# Interface review of a minibinder against an AIG2-like domain protein

This site on gamma-glutamylcyclotransferase AIG2-like domain-containing protein posed a problem of mixed chemistry. A binder had to pair with both acidic and basic side chains, cover the nonpolar patches among them, and supply hydrogen bonds to the backbone of a loop. All structures and binding outcomes here were computed rather than measured.

Target sequence: MPLLFSYGTLRDPRVQRASFGRELSGWEDGLPGYRLELLEISDPHVRDLSGLPAHPIVVESGDVRDTVAGTVFEVTDEELVAADEYEVDDYERVLATLASGARAWVYVRSI

Starting 75-residue minibinder: EEERRAVLEELRERYDPERLKLLMTRALRLYTEEHGGDYERFRAMSADELIAFLARNPSAFDIFREFRRLVQAPR

Predicted starting complex, target first:
């Protein structure tokens, strides 16, 4: 049964209902070896559409003592496809070991 | 209505057509929870039909705008 770790809006029940047709059950965990960074949104057209001046993203830090807090969910394979559709643009899905020792999928910036 | 349509048409010009259609239909899934309607019918609509619906329905447009804001935040 796949696990999906989210540090962002996939934790929002509205996103879950829109994407999966249900609200997910989850628990807190951490993503070691990553830190949050902010990308400033300087393009006025992008800023107007999003309503946000900057987007936090996770990047590999190279230091396992860095940890990003988040929530892990149990999902189906079909729900992973739906999550991929939600995330498509600047993110890719990778398998990571969480602070608990659990192996979970996480969306990170696609290069 | 005119303002909402202008926003949606700008998105169509700047955004991948399949991604925009997916976002509109997923937002309308949320819309059906409060206002009724048939999600499968929205999924069958063309982009033109979805844009027209969102432009004419402020509640649907507001849900779509909020959903887009959520999509662009960190995951």
């Amino acid at each position: 049964m796949p696990l999906l770790f989210s540090y962002g809006t996939l934790r929002d029940p509205r996103v879950q209902r829109a994407s999966f047709g249900r609200e997910l059950s989850g628990w807190e965990d951490g993503l070691p070896g990553y830190r949050l960074e902010l990308l400033e949104i300087s393009d006025p057209h992008v800023r107007d559409l999003s309503g946000l001046p900057a987007h936090p993203i996770v990047v590999e830090s190279g230091d396992v003592r860095d940890t990003v807090a988040g929530t892990v969910f149990e999902v189906t394979d079909e729900e992973l496809v739906a999550a991929d559709e939600y995330e498509v643009d600047d993110y890719e899905r990778v398998l990571a070991t969480l602070a608990s020792g659990a192996r979970a999928w996480v969306y990170v910036r696609s290069i | 209505e005119e303002e909402r349509r202008a926003v949606l048409e700008e998105l169509r010009e700047r955004y991948d057509p399949e991604r925009l259609k997916l976002l509109m239909t997923r937002a309308l899934r949320l819309y059906t929870e409060e206002h009724g309607g048939d999600y499968e019918r929205f999924r069958a609509m063309s982009a033109d039909e979805l844009i027209a619906f969102l432009a004419r329905n402020p509640s649907a447009f507001d849900i779509f705008r909020e959903f887009r804001r959520l999509v662009q935040a960190p995951r």

In the starting model, binder helix 1 lay against target H45 and L49, helices 2 and 5 covered the surface around target A18 and Y86, and the binder's tail hydrogen-bonded to target S6 through T9.

## Step 1: R29L and A73S

With R29L and A73S in place, the binder was predicted to underperform the running best, then the starting design. Binder R29 in helix 2 had rested on target A18 and hydrogen-bonded to its backbone, while tail residue A73 only grazed target T9 and L52. Leucine's side chain cannot donate that bond, a plausible cost, but the variant gave no reliable pose to confirm it.

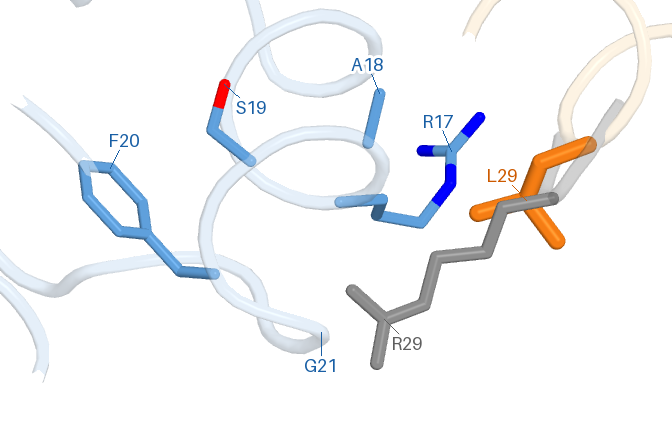
R29L beside target R17 to G21, with the old side chain gray, the new one orange and target residues blue. These views use one predicted model apiece and draw its polar contacts as dashes; a bond that most other predictions lack is treated as absent in the text.

## Step 2: V7N and E10D

Evaluated with V7N and E10D, the binder was predicted to bind about as strongly as the running best. Neither helix 1 position held a steady target contact before or after, which probably explained the tolerance. Packing shifted elsewhere, and the edits were not kept.

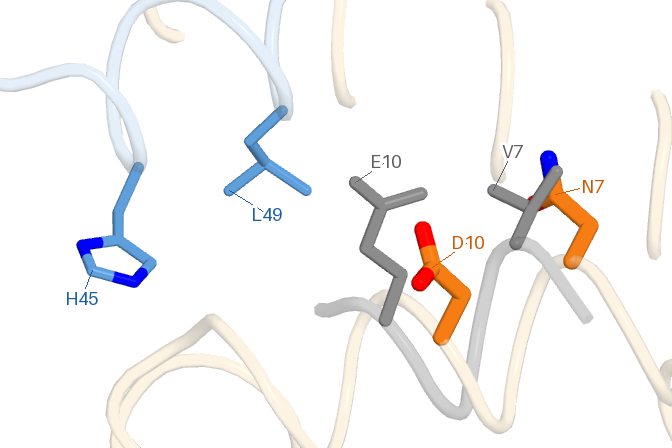
E10D and V7N, shown with target H45 and L49.

## Step 3: R29K and E66I

If R29K and E66I were introduced, binding was expected to weaken. Binder E66 in helix 5 had formed a salt bridge with target R14, which isoleucine cannot do, and lysine might not have reproduced binder R29's bond to the target A18 backbone. The variant could not be placed confidently, so either explanation remained possible.

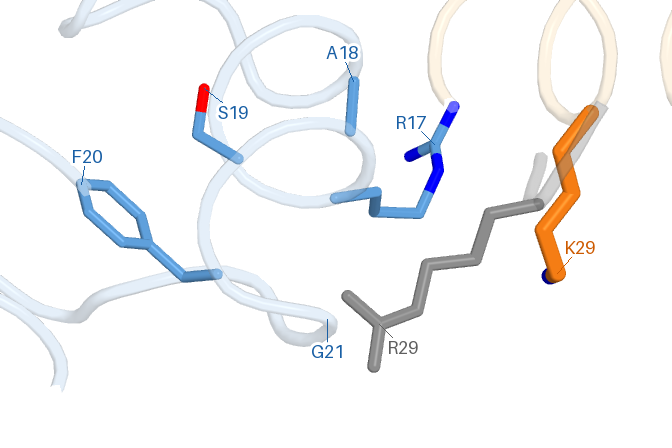
R29K beside target R17, A18 and S19.

## Step 4: R19E and L22Y

Under R19E and L22Y, predicted affinity moved downward. In helix 2, binder R19 had hydrogen-bonded to the backbone of target E85 and Y86, and binder L22 had leaned on target E85. No dependable pose emerged, but glutamate would lose those donors and might be repelled by this acidic stretch.

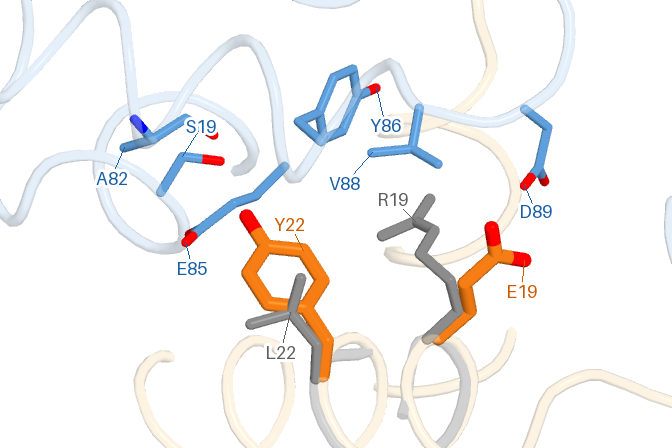
R19E and L22Y laid onto the earlier design's pose, near target E85, Y86 and V88.

## Step 5: L30K and R68N

For L30K and R68N, the direction of predicted binding was downward. Binder L30 in helix 2 had nestled against target R14, R17 and A18, whereas R68 in helix 5 hardly reached target L49. Putting lysine beside those arginines seemed the likelier cause, though the new arrangement was unresolved.

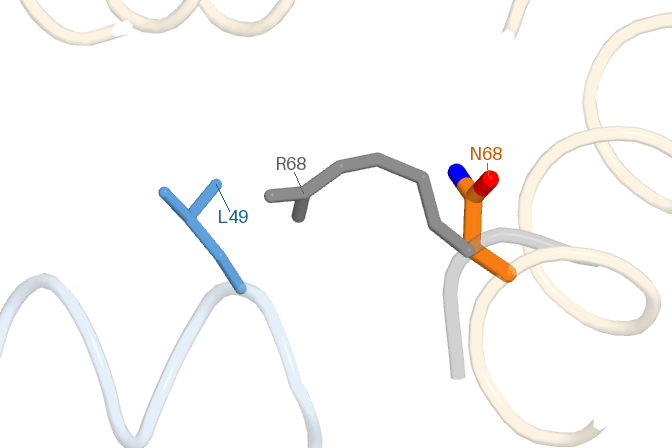
R68N laid onto the earlier design's pose, with target L49.

## Step 6: R19I and L22H

In this binder, R19I and L22H reduced predicted binding, and no trustworthy complex was found. Isoleucine, like glutamate, cannot make binder R19's bonds to the target backbone. Losing them could explain both results without charge repulsion, although binder L22 changed each time too.

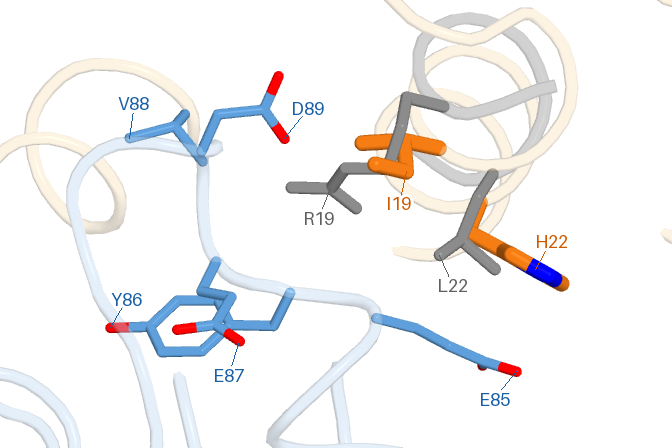
R19I and L22H beside target E85 to D89.

## Step 7: L30D and L70M

With L30D and L70M in place, the binder was predicted to fall below the running best. Binder L70 in helix 5 had touched target V15 and bonded through its backbone to target T9 and Y86, bonds methionine could in principle retain. The pose was uncertain, but setbacks with either charge at binder position 30 suggested a preference for nonpolar packing there.

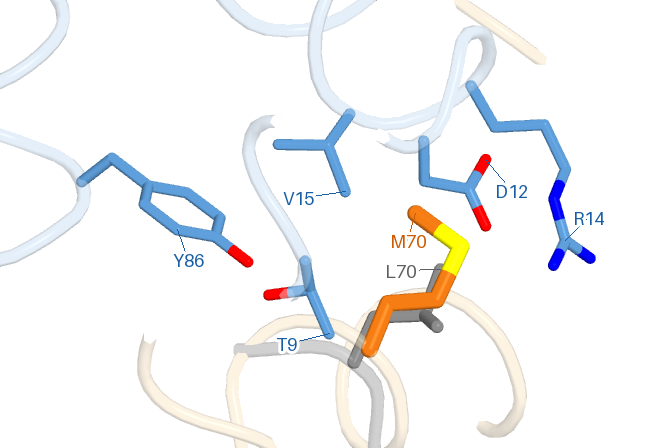
L70M laid onto the earlier design's pose, near target T9, V15 and Y86.

## Step 8: Q72R and P74A

Evaluated with Q72R and P74A, the binder roughly equalled the running best in computed binding. In the tail, R72 kept the contact with target S50 and added target H55. Binder A74 still bonded to target T9 through its backbone but lay against target Y86 instead of P56, and binder R26 lost its bond to target S19. Gains and losses may have balanced, and neither edit was retained.

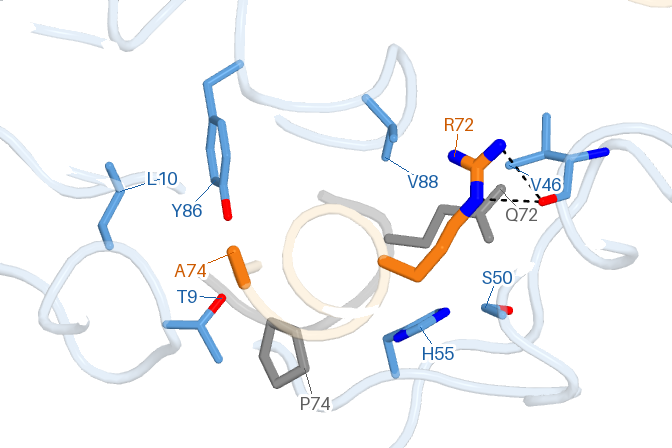
P74A and Q72R among target T9, S50, H55 and Y86.

## Step 9: R26Y and Q72T

If R26Y and Q72T were introduced, binding was expected to stay about the same. In helix 2, Y26 preserved packing against target A18 and S19 but gave up arginine's hydrogen bonds and its salt bridge to target E85. Binder T72 merely brushed target S50, L52 and H55. The polar contacts of position 26 thus appeared dispensable, at least with tyrosine there. The starting design remained the running best.

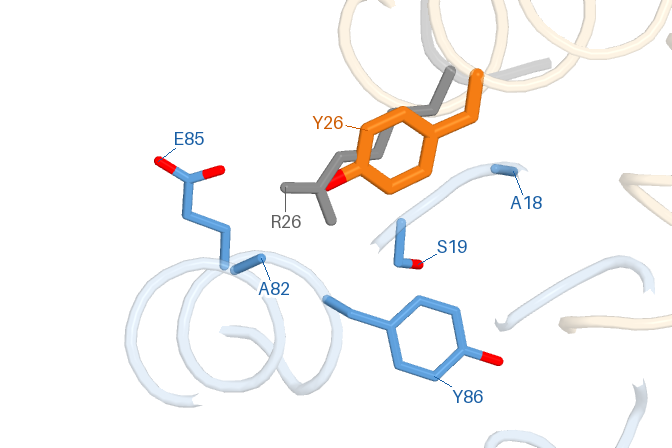
R26Y beside target A18, S19 and E85.

## Step 10: R26K and E33D

Under R26K and E33D, modelled affinity fell, and the binder had no well-defined placement. Both helix 2 edits preserved charge. The shorter aspartate may have failed to reach target R17, the salt-bridge partner of binder E33, or lysine may have packed less well than the flat groups of arginine and tyrosine.

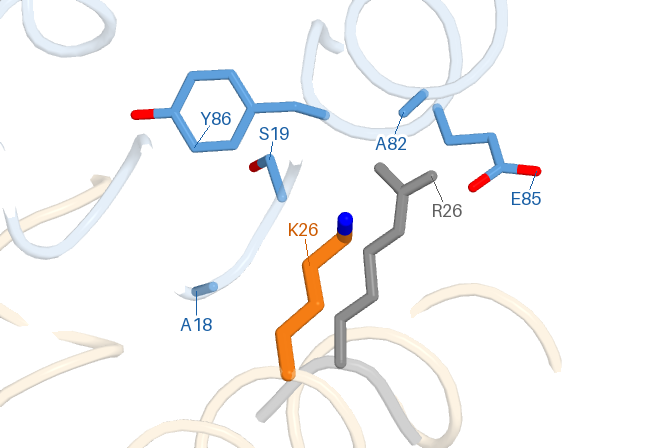
R26K beside target S19, A82 and E85.

## Step 11: R19M and R29K

For R19M and R29K, the binding prediction pointed downward. Both edits replaced binder arginines that had hydrogen-bonded to target backbone, at E85 and Y86 and at A18 respectively. This fitted the earlier losses at both positions, but without a credible pose or a single-edit variant their shares were unknown.

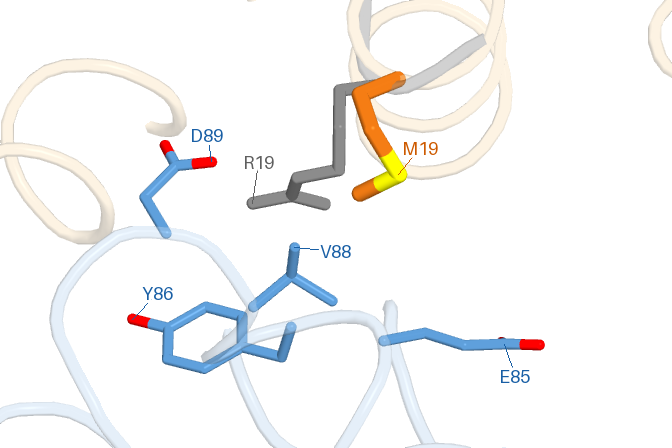
R19M laid onto the earlier design's pose, near target E85, Y86 and V88.

## Step 12: R14Q and Q72Y

In this binder, R14Q and Q72Y left predicted binding essentially unaltered. In helix 1, Q14 nearly lost the contact with target H45, while binder Y72 lay against target H55 as well as S50, and binder R68 gained a bond to the target L49 backbone. These changes perhaps offset each other, and the edits were set aside.

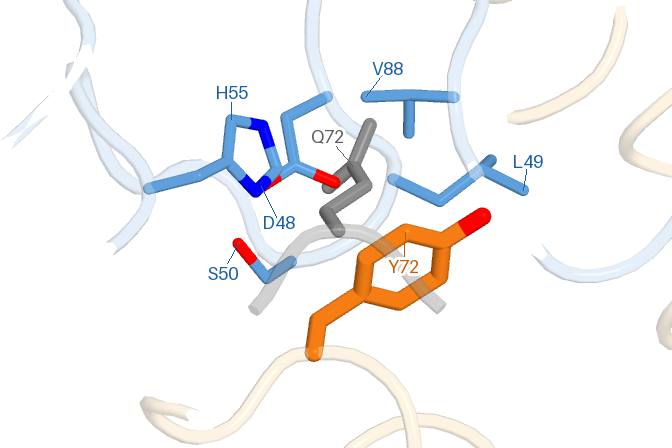
Q72Y beside target L49, S50 and H55.

## Step 13: R68Y and R75F

With R68Y and R75F in place, the binder was predicted to outperform the running best. Binder Y68 settled onto target L49, which arginine had only skimmed. At the tail's end, F75 gave up the salt bridge to target E87 but kept the backbone bonds to target S6, Y7 and G8, and its ring sat among target Y7, E87, Y91 and Y107.

Aromatic rings plausibly suited both the leucine patch and this tyrosine-rich surface, although contacts also shifted elsewhere and neither edit was isolated. Both were carried forward.

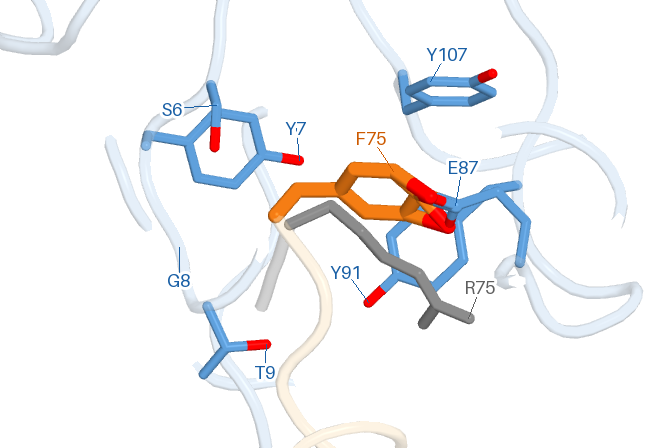
R75F among target Y7, E87, Y91 and Y107.

## Step 14: L11F and Q72R

Evaluated with L11F and Q72R, the binder was predicted to bind far more strongly than the running best. In helix 1, F11 covered target L49 as leucine had, while binder R72 kept glutamine's contact with target V46 but not S50. Elsewhere, binder R14 reached target V46, and target Y86 gained packing from binder L23 and a hydrogen bond from binder R26. Binder E10 and R19 lost some contacts.

The larger ring may have reseated the helices, but the local contacts did not explain so large a gain. Q72R had been in a neutral pair on a different background, which did not isolate L11F. Both edits were carried forward.

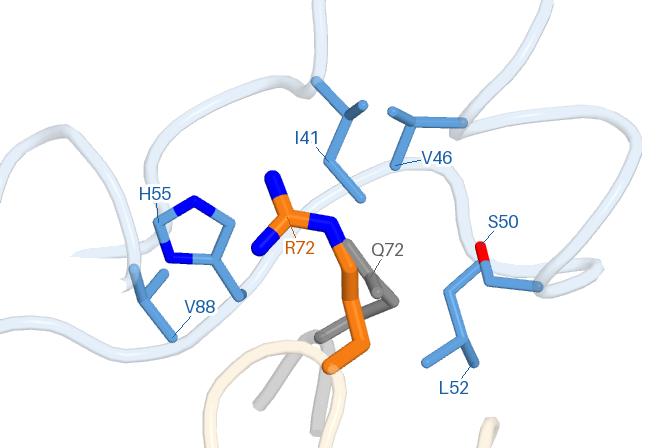
Q72R among target V46, S50, L52 and H55.

## Step 15: L22R and V71W

If L22R and V71W were introduced, binding was expected to weaken sharply. Binder R22 still lay against target E85 but formed no salt bridge. In helix 5, V71 had contacted target V15 and Y86, whereas W71 kept only Y86, and binder L23 and R26 both lost their hold on that tyrosine. The bulky indole may have disrupted this cluster, outweighing new hydrogen bonds from binder R29 and A73. The pair was dropped.

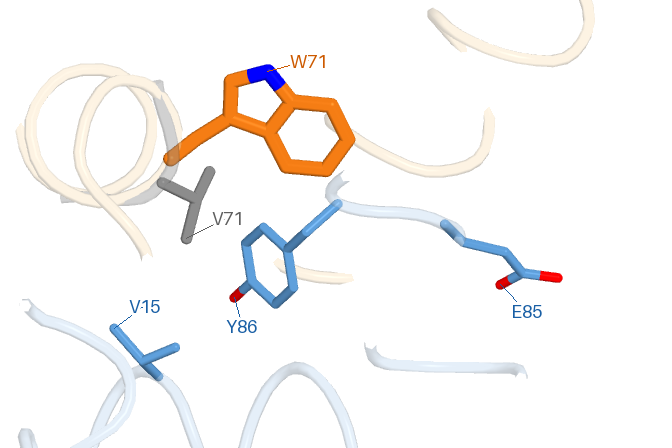
V71W beside target V15, E85 and Y86.

## Step 16: E10M and F75P

Under E10M and F75P, computed affinity declined. Binder E10 had scarcely met target L49, and M10 made no steady contact. Binder P75 still touched target Y91 and Y107, but its backbone pairing shifted from target Y7 and G8 to G8, T9 and L10. Binder L23's packing and R26's hydrogen bond with target Y86 also disappeared. Proline lacks both an aromatic ring and a backbone NH, so it may have repositioned the tail. Neither edit was kept.

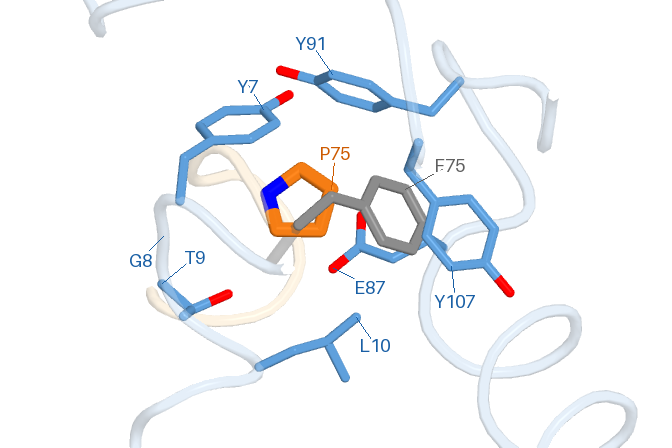
F75P among target Y7, G8, L10, Y91 and Y107.

## The best design: L11F, R68Y, Q72R and R75F

The overall best design came from step 14. It was predicted to bind far better than the start, with a confidently modelled interface.

Final sequence: EEERRAVLEEFRERYDPERLKLLMTRALRLYTEEHGGDYERFRAMSADELIAFLARNPSAFDIFREFYRLVRAPF

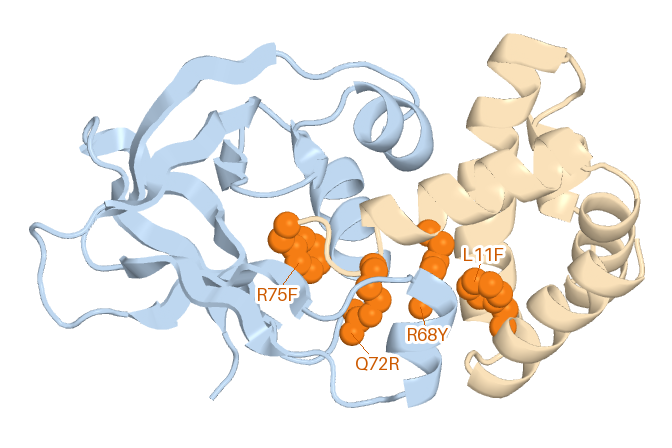
The whole final complex, with the target pale blue, the binder pale orange and the side chains that differ from the start as orange spheres.

## What this target wanted from a binder

The predictions favored aromatic side chains at binder positions 11 and 68, against target L49, and phenylalanine at 75, against target Y91 and Y107 with its backbone bonded to target S6 through G8. Because edits came in pairs, these individual preferences remained inferences.

They also favored keeping binder R19 and R29 as donors to target backbone, and binder E33 and E66 opposite target R17 and R14. Nonpolar binder L23, L30, F67, L70 and V71 covered the patch formed by target V15, A18 and Y86. Binder position 26 accepted arginine or tyrosine, and 72 tolerated several side chains, with arginine in the best design.

The predictions disfavored pairs that put a charge at binder position 30, shortened E33, removed the charge of E66, replaced R19, L22 or R29, or put proline at 75. The steepest predicted loss came with tryptophan at 71 alongside arginine at 22.